Substitutions in an antibody Fv designed against glyoxalase 1

Target, glyoxalase 1 from Euteleosteomorpha: MSDKGLSDEAVTAACKDGNPITKDFMMQQTMLRVKDPVKSLDFYTRILGMTLLQKFDFPSMRFSLFFLGYEDKKEIPTDVKEKTAWTFSRRATIELTQ

Starting Fv: VH: QVQLQQSGPELEKPGASVKISCKASGYTGRYVKINWVKQSHGKSLEWIGLILERYEKTSYNQKFRGKATLTVDKSSSTAYMDLLSLTSEDSAVYFCARGPQFETDLEYWGSGTPVTVSS VL: DIELTQSPAIMSASPGEKVTMTCSASSSVSEIHWYQQKSGTSPKRWIYDTSKLSSGVPGRFSGSGSGNSYSLTISSVEAEDDATYYCQQNYDGRLTFGSGTKVEIK

This is the structural model for those sequences.
């Protein structure tokens, strides 16, 4: 196959109008793998204005998860189990996976 | 309704390997853990290990490192456990148990897979 | 790993008696879960998060405890309670079970 990407014409032709049933759909969450969570957290909070909702650590498996979203920091519950239920009930979040 | 269907009974000779499957149906969560538990006849429950389906990250009981290997096929919601270099001490019923990744309990259990290693 | 010691290993009880079994952890844990297993069947989650009863579990069952000392109590045993009860903890994705308390109903 060619080393070139798709032409602009092919890209435009591939993009179709959505079915009306999807009119109110929204992207709720995506996951991104990150090499340096400190730099990533700085970008998403300072540059993009997101709030860290919850961090999960798995030390024995050597990874962590960071959930961010556009939420009011004051609304984050302090109890861990309530925070987890609250975080996963948000409309839209980003998961950073170390 | 969540159901965990395990593969059927295995009869093997010493030195063989076996692969046990655990297929989930009726579950819609994104964050799932699958645990594997051994129960020798007349004995207590022994935790083998777990796998976090989304990340394919594993945690093993040290006793089973090198004996058991856990994998998943996310597209079919099926977890697998390979038992290697079987001995008579591996004869047992093996259970899978499934639940939310961020909870600490074992919410749903499979029916169990008997493995018999003949001498 | 955190070791769980269950006591007693075996107990007998007559219908209507109150029974209590214990689960002691070698280090402090945040909660203990309990499973009921009848002979020849899979374990069933019975009590989770220390004191919450699973769906369908009779109200005569209760769980309590904190730190490294936990218990399961049956206020008035019935014949159907004849089973082995296991406690379990999970710390950082590493699980351990107690050795079980077998309850025999006379």
């Amino acid at each position: 196959m060619s080393d070139k990407g798709l032409s602009d014409e092919a890209v435009t032709a591939a993009c179709k109008d959505g079915n009306p049933i999807t009119k109110d759909f929204m992207m709720q969450q995506t996951m991104l793998r990150v090499k340096d969570p400190v730099k990533s957290l700085d970008f998403y909070t300072r540059i993009l204005g997101m709030t860290l909702l919850q961090k999960f650590d798995f030390p024995s498996m050597r990874f962590s998860l960071f959930f961010l979203g556009y939420e009011d920091k004051k609304e984050i519950p302090t109890d861990v189990k309530e925070k987890t239920a609250w975080t996963f009930s948000r409309r839209a979040t980003i998961e950073l996976t170390q | 309704q969540v159901q965990l269907q395990q593969s059927g009974p295995e009869l093997e000779k010493p030195g063989a390997s076996v692969k046990i499957s655990c297929k989930a149906s009726g579950y819609t969560g994104r964050y799932v853990k699958i645990n594997w538990v051994k129960q020798s006849h007349g004995k207590s429950l022994e935790w083998i290990g777990l796998i976090l389906e989304r990340y394919e990250k594993t945690s093993y009981n040290q006793k089973f490192r090198g004996k058991a290997t856990l994998t998943v096929d996310k597209s079919s919601s099926t977890a697998y456990m390979d038992l290697l270099s079987l001995t008579s001490e591996d004869s047992a019923v093996y259970f899978c148990a499934r639940g939310p990744q961020f909870e600490t309990d074992l919410e749903y259990w499979g029916s169990g897979t008997p493995v018999t290693v003949s001498s | 790993d955190i070791e769980l010691t269950q006591s007693p290993a075996i107990m007998s009880a007559s219908p209507g008696e109150k029974v209590t079994m214990t689960c002691s952890a070698s280090s402090s844990v945040s909660e203990i879960h309990w499973y009921q297993q009848k002979s020849g069947t899979s374990p069933k989650r019975w009590i989770y998060d220390t004191s919450k009863l699973s769906s369908g579990v009779p109200g005569r069952f209760s769980g309590s405890g904190s730190g490294n000392s936990y218990s399961l109590t049956i206020s008035s045993v019935e014949a159907e309670d004849d089973a082995t009860y296991y406690c379990q903890q999970n710390y950082d994705g590493r699980l351990t079970f107690g050795s079980g308390t077998k309850v025999e109903i006379k």

The site is a hydrophobic patch formed by the target's strand residues F56, F58, F63, L65 and F67 and helix residues M61 and F88. Its polar groups include Q29, S60, K81, E95 and T97. Binder residues carry the prefix HC (heavy chain) or LC (light chain), and unprefixed residues belong to the target. Numbering runs sequentially along each chain. All structures and effects on binding are estimates from a predictive model, not measurements. Each variant is made from and compared with the baseline, the best design up to that point.

Variant 1. With HC Q101->T and LC G93->S in the binder, predicted affinity rises. In CDR-H3, the glutamine only grazes F58 and L65, whereas threonine packs against F58, plausibly because its short, branched side chain fits the ring. In CDR-L3, serine extends a light contact with M61 to F58 and S60. HC Y31 stops packing against E95. Neither substitution can be credited alone, and both enter the baseline.

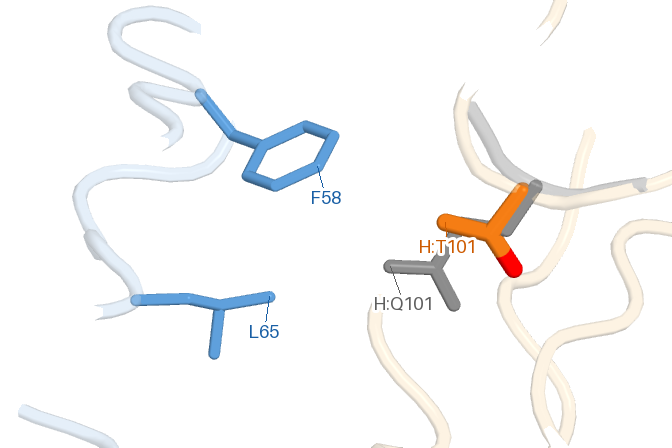
HC Q101->T beside F58 and L65, with the old side chain gray, the new one orange and target residues blue. Dashes in these pictures mark polar contacts in a single prediction; the discussion ignores those that don't recur across predictions.

Variant 2. HC R54->W and HC Y55->H on the binder: predicted binding is down against the baseline. In CDR-H2, histidine keeps the tyrosine's contacts, including its hydrogen bond to E95. Tryptophan reaches M31 but gives up the arginine's salt bridge to E95, and HC L52 leaves F58. The new hydrophobic contact apparently does not repay these losses.

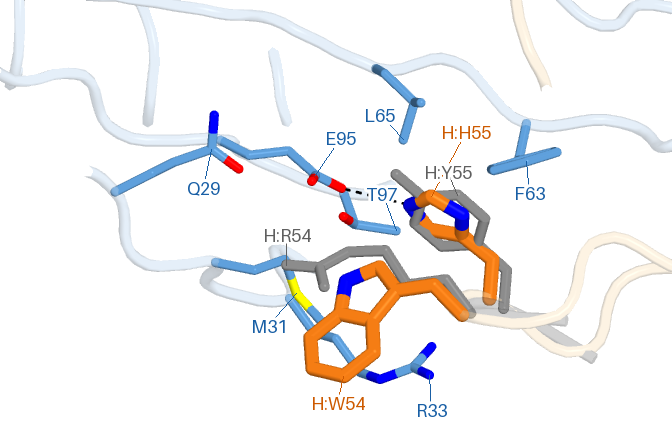
HC R54->W and HC Y55->H, with target residues including M31, F63, L65, E95 and T97.

Variant 3. The HC L50->Y and HC L52->F substitutions are predicted to hurt binding severely. Tyrosine makes firmer contact with M61, but phenylalanine loses M61 while keeping F58 and F63. HC T101 also loses its packing on F58, and LC D92 a hydrogen bond to S60. Two added rings in CDR-H2 may crowd the neighboring loops.

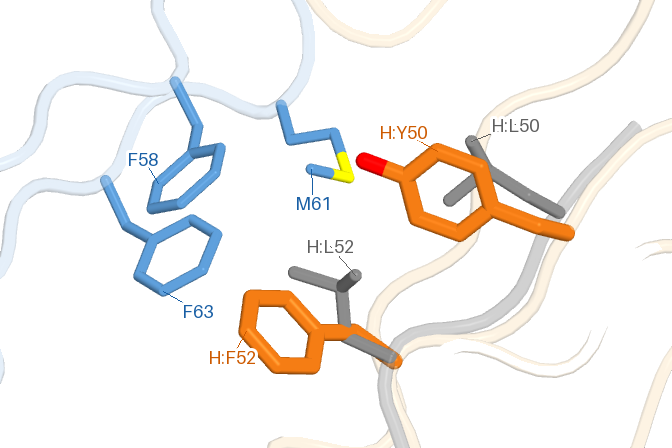
HC L50->Y and HC L52->F with F58, M61 and F63.

Variant 4. When HC R54->H and HC S59->I are introduced, computed affinity falls. Isoleucine packs against S60 and M61, which the serine only brushes, but LC D92 loses a backbone hydrogen bond to S60. Histidine, shorter than arginine and mostly neutral, makes no lasting contact. As in variant 2, the missing E95 salt bridge is a likely cost.

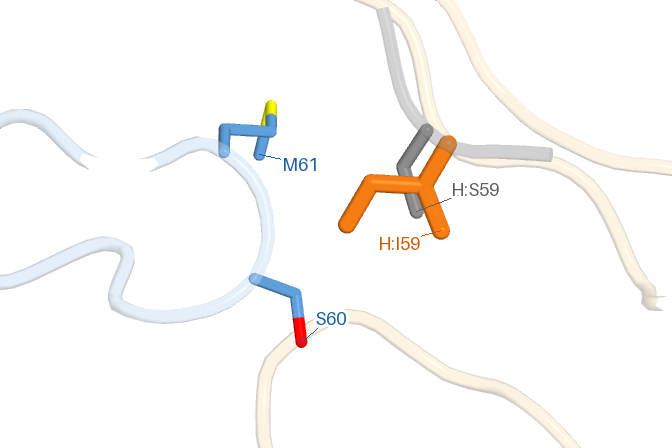
HC S59->I next to S60 and M61.

Variant 5. HC Y55->R and LC R94->E on the binder: modelled binding is down. The tyrosine lies against F63, L65, E95 and T97 and hydrogen-bonds to E95. Arginine keeps F63 and hydrogen-bonds to T97, but brings its positive charge close to R33. LC position 94 has no stable target contact in either form, so lost packing and repulsion at HC position 55 are the likelier causes.

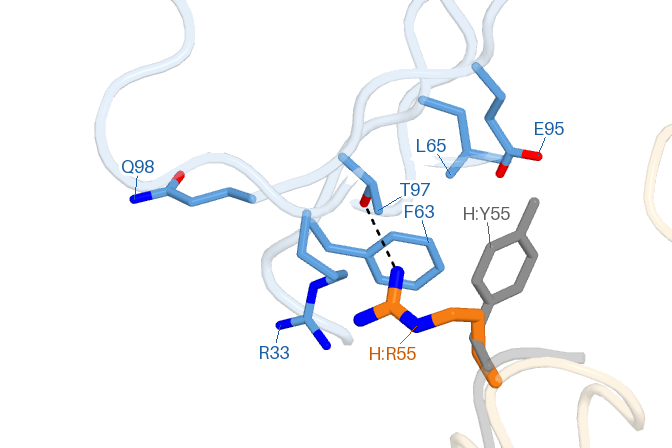
HC Y55->R among R33, F63, L65, E95 and T97.

Variant 6. The HC T101->L and LC D49->Q pair is expected to hurt binding. In CDR-L2, neutral glutamine reduces the salt bridge with K81 to a glancing contact. Leucine still meets F58, but HC L52 and HC F102 both lose that ring, with the latter gaining T84, and LC D92 loses P59. The lost charge, the larger CDR-H3 side chain or both may be responsible.

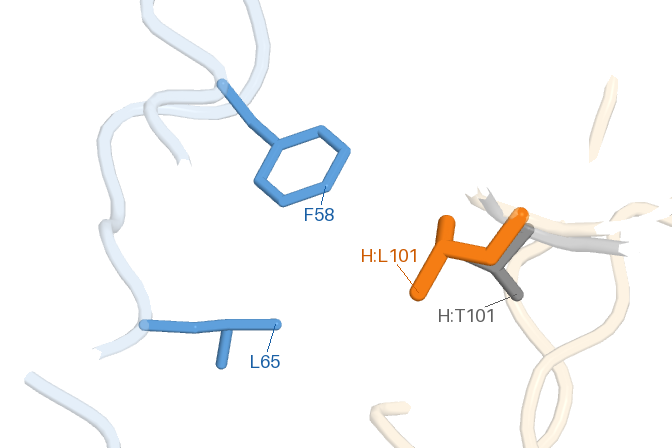
HC T101->L beside F58 and L65.

Variant 7. With HC Y55->A and LC S93->R in the binder, predicted affinity falls sharply. The complex cannot be modelled reliably, so the new contacts are unknown. Alanine removes the ring and hydroxyl that engage F63, L65, E95 and T97. Arginine may also be too large for the serine's place near F58, S60 and M61.

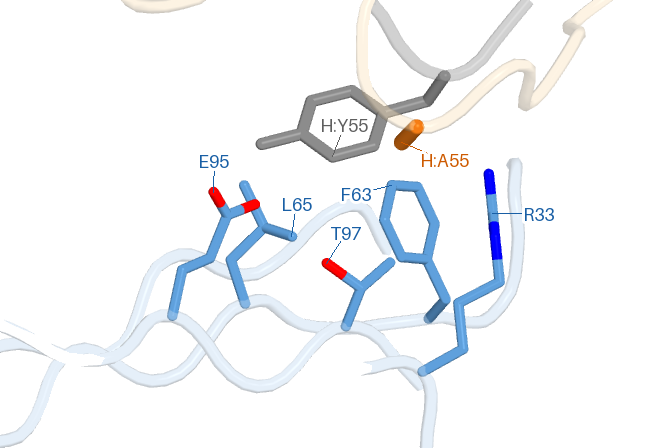
HC Y55->A with R33, F63, L65, E95 and T97.

Variant 8. HC Y31->F and HC Y55->R on the binder: computed binding is far below the baseline. In CDR-H1, phenylalanine stays against F67 and F88 but loses the tyrosine's hydrogen bonds to Q29 and E95. Arginine again sits near R33. The drop exceeds that of variant 5, suggesting that the HC Y31 hydroxyl matters, although the two variants also differ at LC position 94.

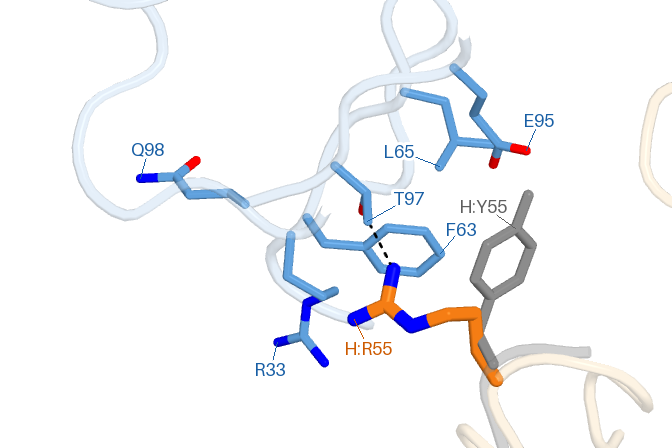
HC Y55->R with R33, F63, L65, E95 and T97 nearby.

Variant 9. The HC Y31->R and HC K57->M substitutions hurt predicted binding. Arginine preserves the contacts with Q29, F67 and F88 and forms a salt bridge to E95. In CDR-H2, methionine keeps F63 and adds M61. Apart from HC Y55 losing T97, the contacts look favorable and do little to explain the result.

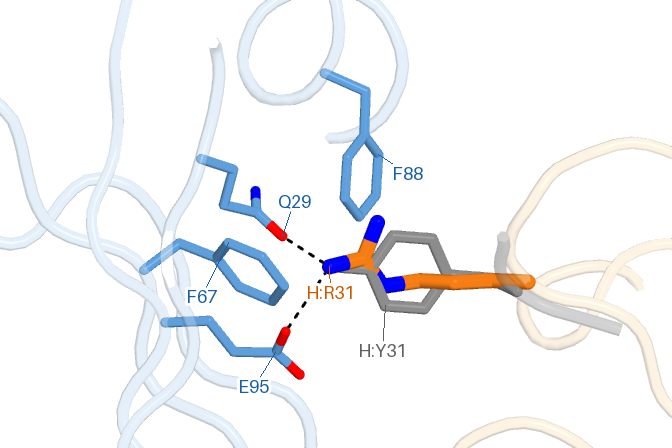
HC Y31->R among Q29, F67, F88 and E95.

Variant 10. When HC Y55->T and LC R94->Y are introduced, modelled affinity falls steeply. Of the HC Y55 contacts, threonine retains only F63, and LC position 94 still does not engage the target. HC Y31 gains packing against E95. Threonine is probably too short to span the surface from F63 to E95.

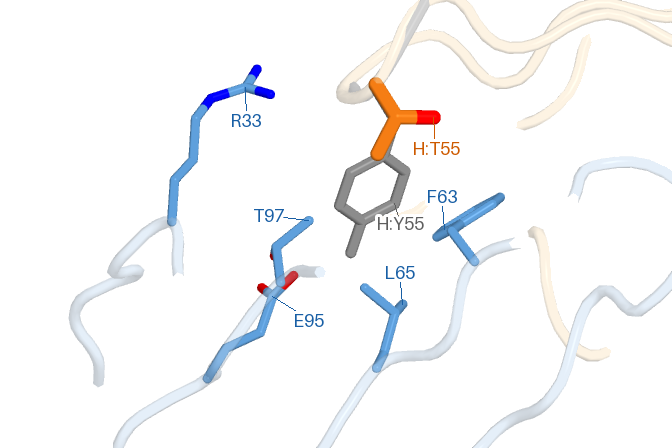
HC Y55->T beside R33, F63, L65, E95 and T97.

Variant 11. HC L52->I and HC Y55->F on the binder: predicted binding is far down. Isoleucine keeps F58, M61 and F63, and phenylalanine keeps F63, L65 and T97. Without its hydroxyl, however, the ring no longer engages E95, which HC Y31 now packs against. The lost hydrogen bond is a plausible cause, but HC T101 also leaves F58, and the isoleucine's different branching may contribute.

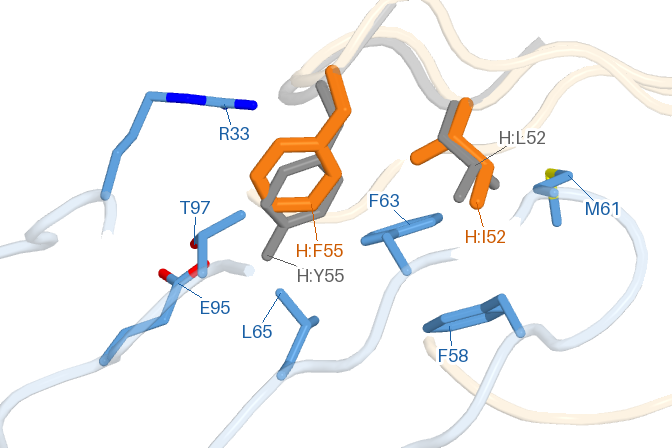
HC L52->I and HC Y55->F, with target residues including F58, M61, F63 and E95.

Variant 12. The HC L50->W and LC R94->T pair is predicted to hurt binding badly. No dependable arrangement of the complex emerges. In the baseline, the leucine just reaches M61 and the arginine has no persistent target contact. Together with variant 3, this hints that HC position 50 has little room for an aromatic ring.

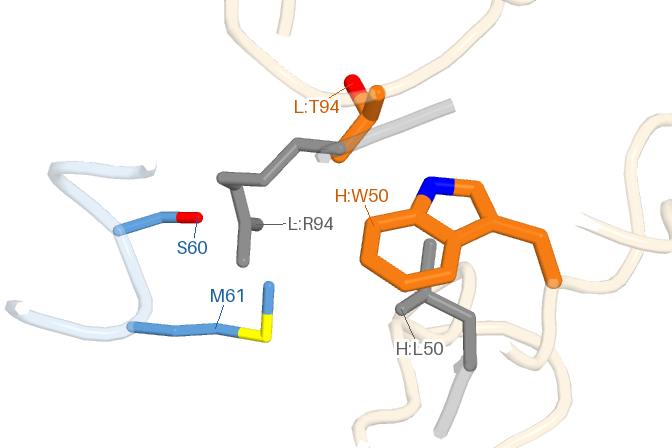
HC L50->W and LC R94->T with S60 and M61.

Variant 13. With HC K57->R and HC F102->I in the binder, computed affinity falls. Arginine adds packing against M61 and a hydrogen bond to its backbone, HC E103 engages T84, and HC Y31 packs against E95. Isoleucine keeps F56, F58 and F88 but loses L65, while HC T101 loses F58. Poorer filling of the hydrophobic patch by CDR-H3 seems to outweigh the gains.

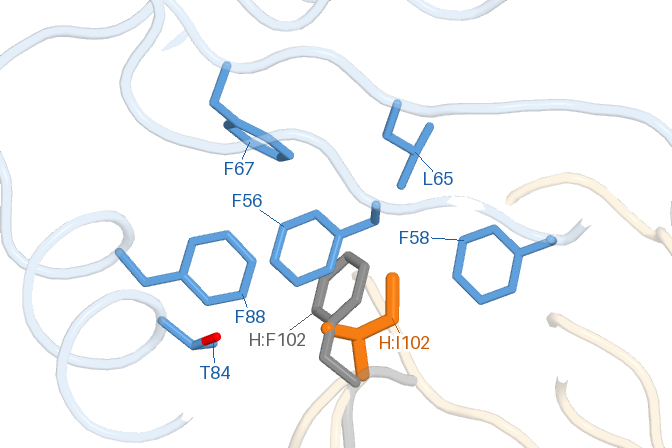
HC F102->I among F56, F58, L65, F67, T84 and F88.

Variant 14. HC F102->K and LC D92->G on the binder: expected binding is far below the baseline. The binder cannot be placed with confidence, so only the old contacts are informative. Lysine would put a charge among F56, F58, L65 and F88. Glycine removes the side chain of a residue that packs against P59 and hydrogen-bonds to S60. Either could be costly.

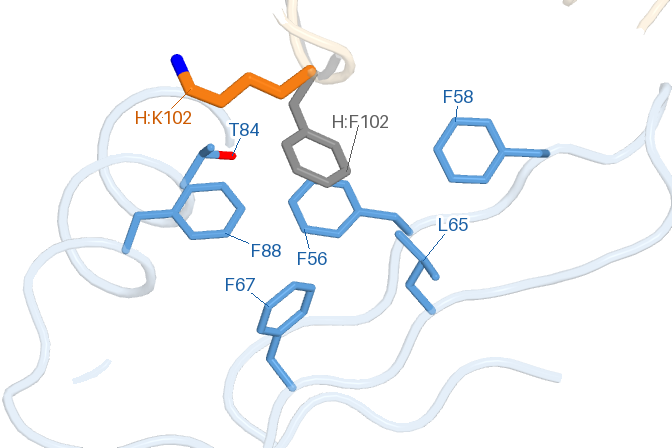
HC F102->K with F56, F58, L65, F67, T84 and F88.

Variant 15. The HC P100->N and HC L106->I substitutions help predicted binding. Neither CDR-H3 position holds a target contact before or after, but HC F102, which lies between them, now also packs against F67. Replacing the rigid proline, reshaping the leucine or both may let the loop settle more fully into the patch. Both substitutions enter the baseline.

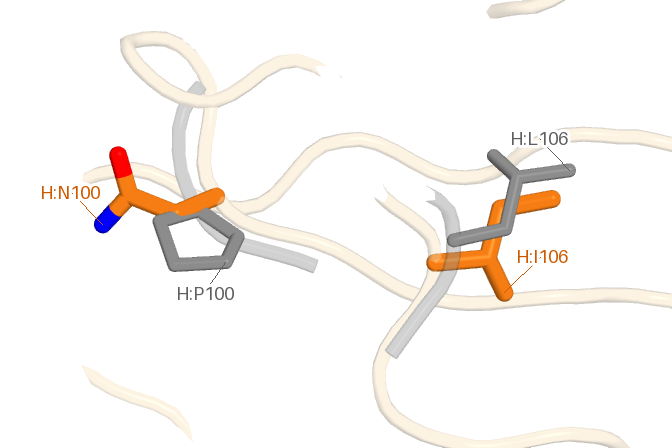
HC P100->N and HC L106->I, with no target residue close enough to be drawn.

Variant 16. When HC R30->N and LC D49->E are introduced, predicted affinity roughly holds. In CDR-H1, asparagine loses the arginine's hydrogen bond and packing with Q29. Glutamate keeps the K81 salt bridge and adds packing against that lysine. The two effects may be small or may cancel, and the baseline is unchanged.

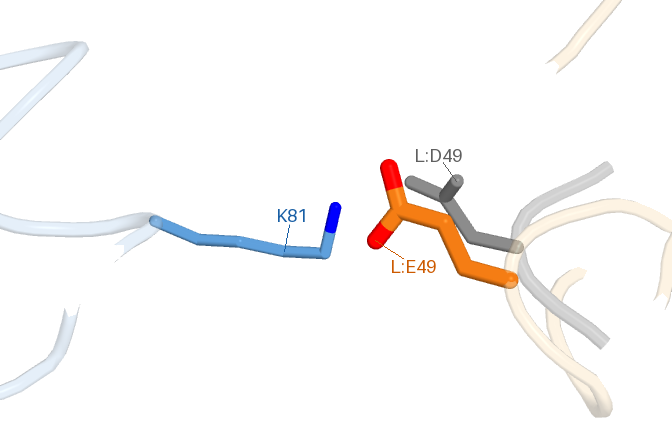
LC D49->E next to K81.

The best design is variant 15, which carries HC P100->N, HC Q101->T, HC L106->I and LC G93->S. It is predicted to bind far better than the starting Fv, with moderate confidence in the modelled interface. In that interface, HC L50 also packs against M61, and LC E31 joins LC D49 in pairing with K81.

Final Fv: VH: QVQLQQSGPELEKPGASVKISCKASGYTGRYVKINWVKQSHGKSLEWIGLILERYEKTSYNQKFRGKATLTVDKSSSTAYMDLLSLTSEDSAVYFCARGNTFETDIEYWGSGTPVTVSS VL: DIELTQSPAIMSASPGEKVTMTCSASSSVSEIHWYQQKSGTSPKRWIYDTSKLSSGVPGRFSGSGSGNSYSLTISSVEAEDDATYYCQQNYDSRLTFGSGTKVEIK

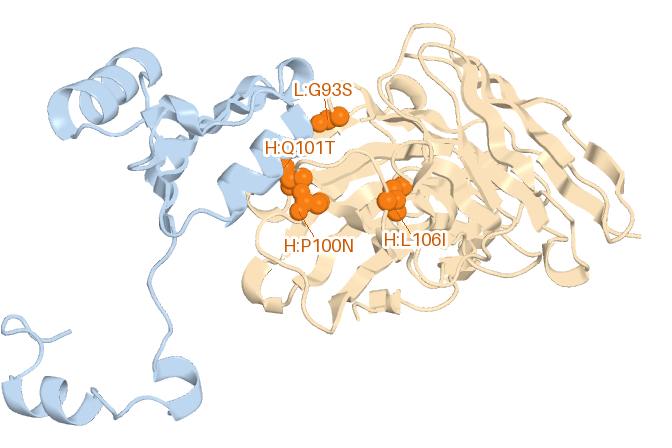
The whole final complex, with the target pale blue, the binder pale orange and side chains that differ from the start as orange spheres.

Because substitutions come in pairs, preferences at single positions are inferences. Over the hydrophobic patch, the predictions favor phenylalanine at HC 102, a compact threonine at HC 101 and leucines at HC 50 and HC 52. Asparagine at HC 100 and isoleucine at HC 106 appear to support this packing indirectly. Around E95, the predictions favor tyrosines at HC 31 and HC 55, each supplying a ring and a hydrogen bond, and arginine at HC 54 for the salt bridge. In the light chain, they favor an acidic residue at LC 49 facing K81, aspartate at LC 92 against P59 and S60, and a small serine at LC 93. They disfavor aromatic bulk at HC 50 and HC 52, a charge at HC 102, a short or positive side chain at HC 55, and trading the bonds to E95 or K81 for extra hydrophobic contact.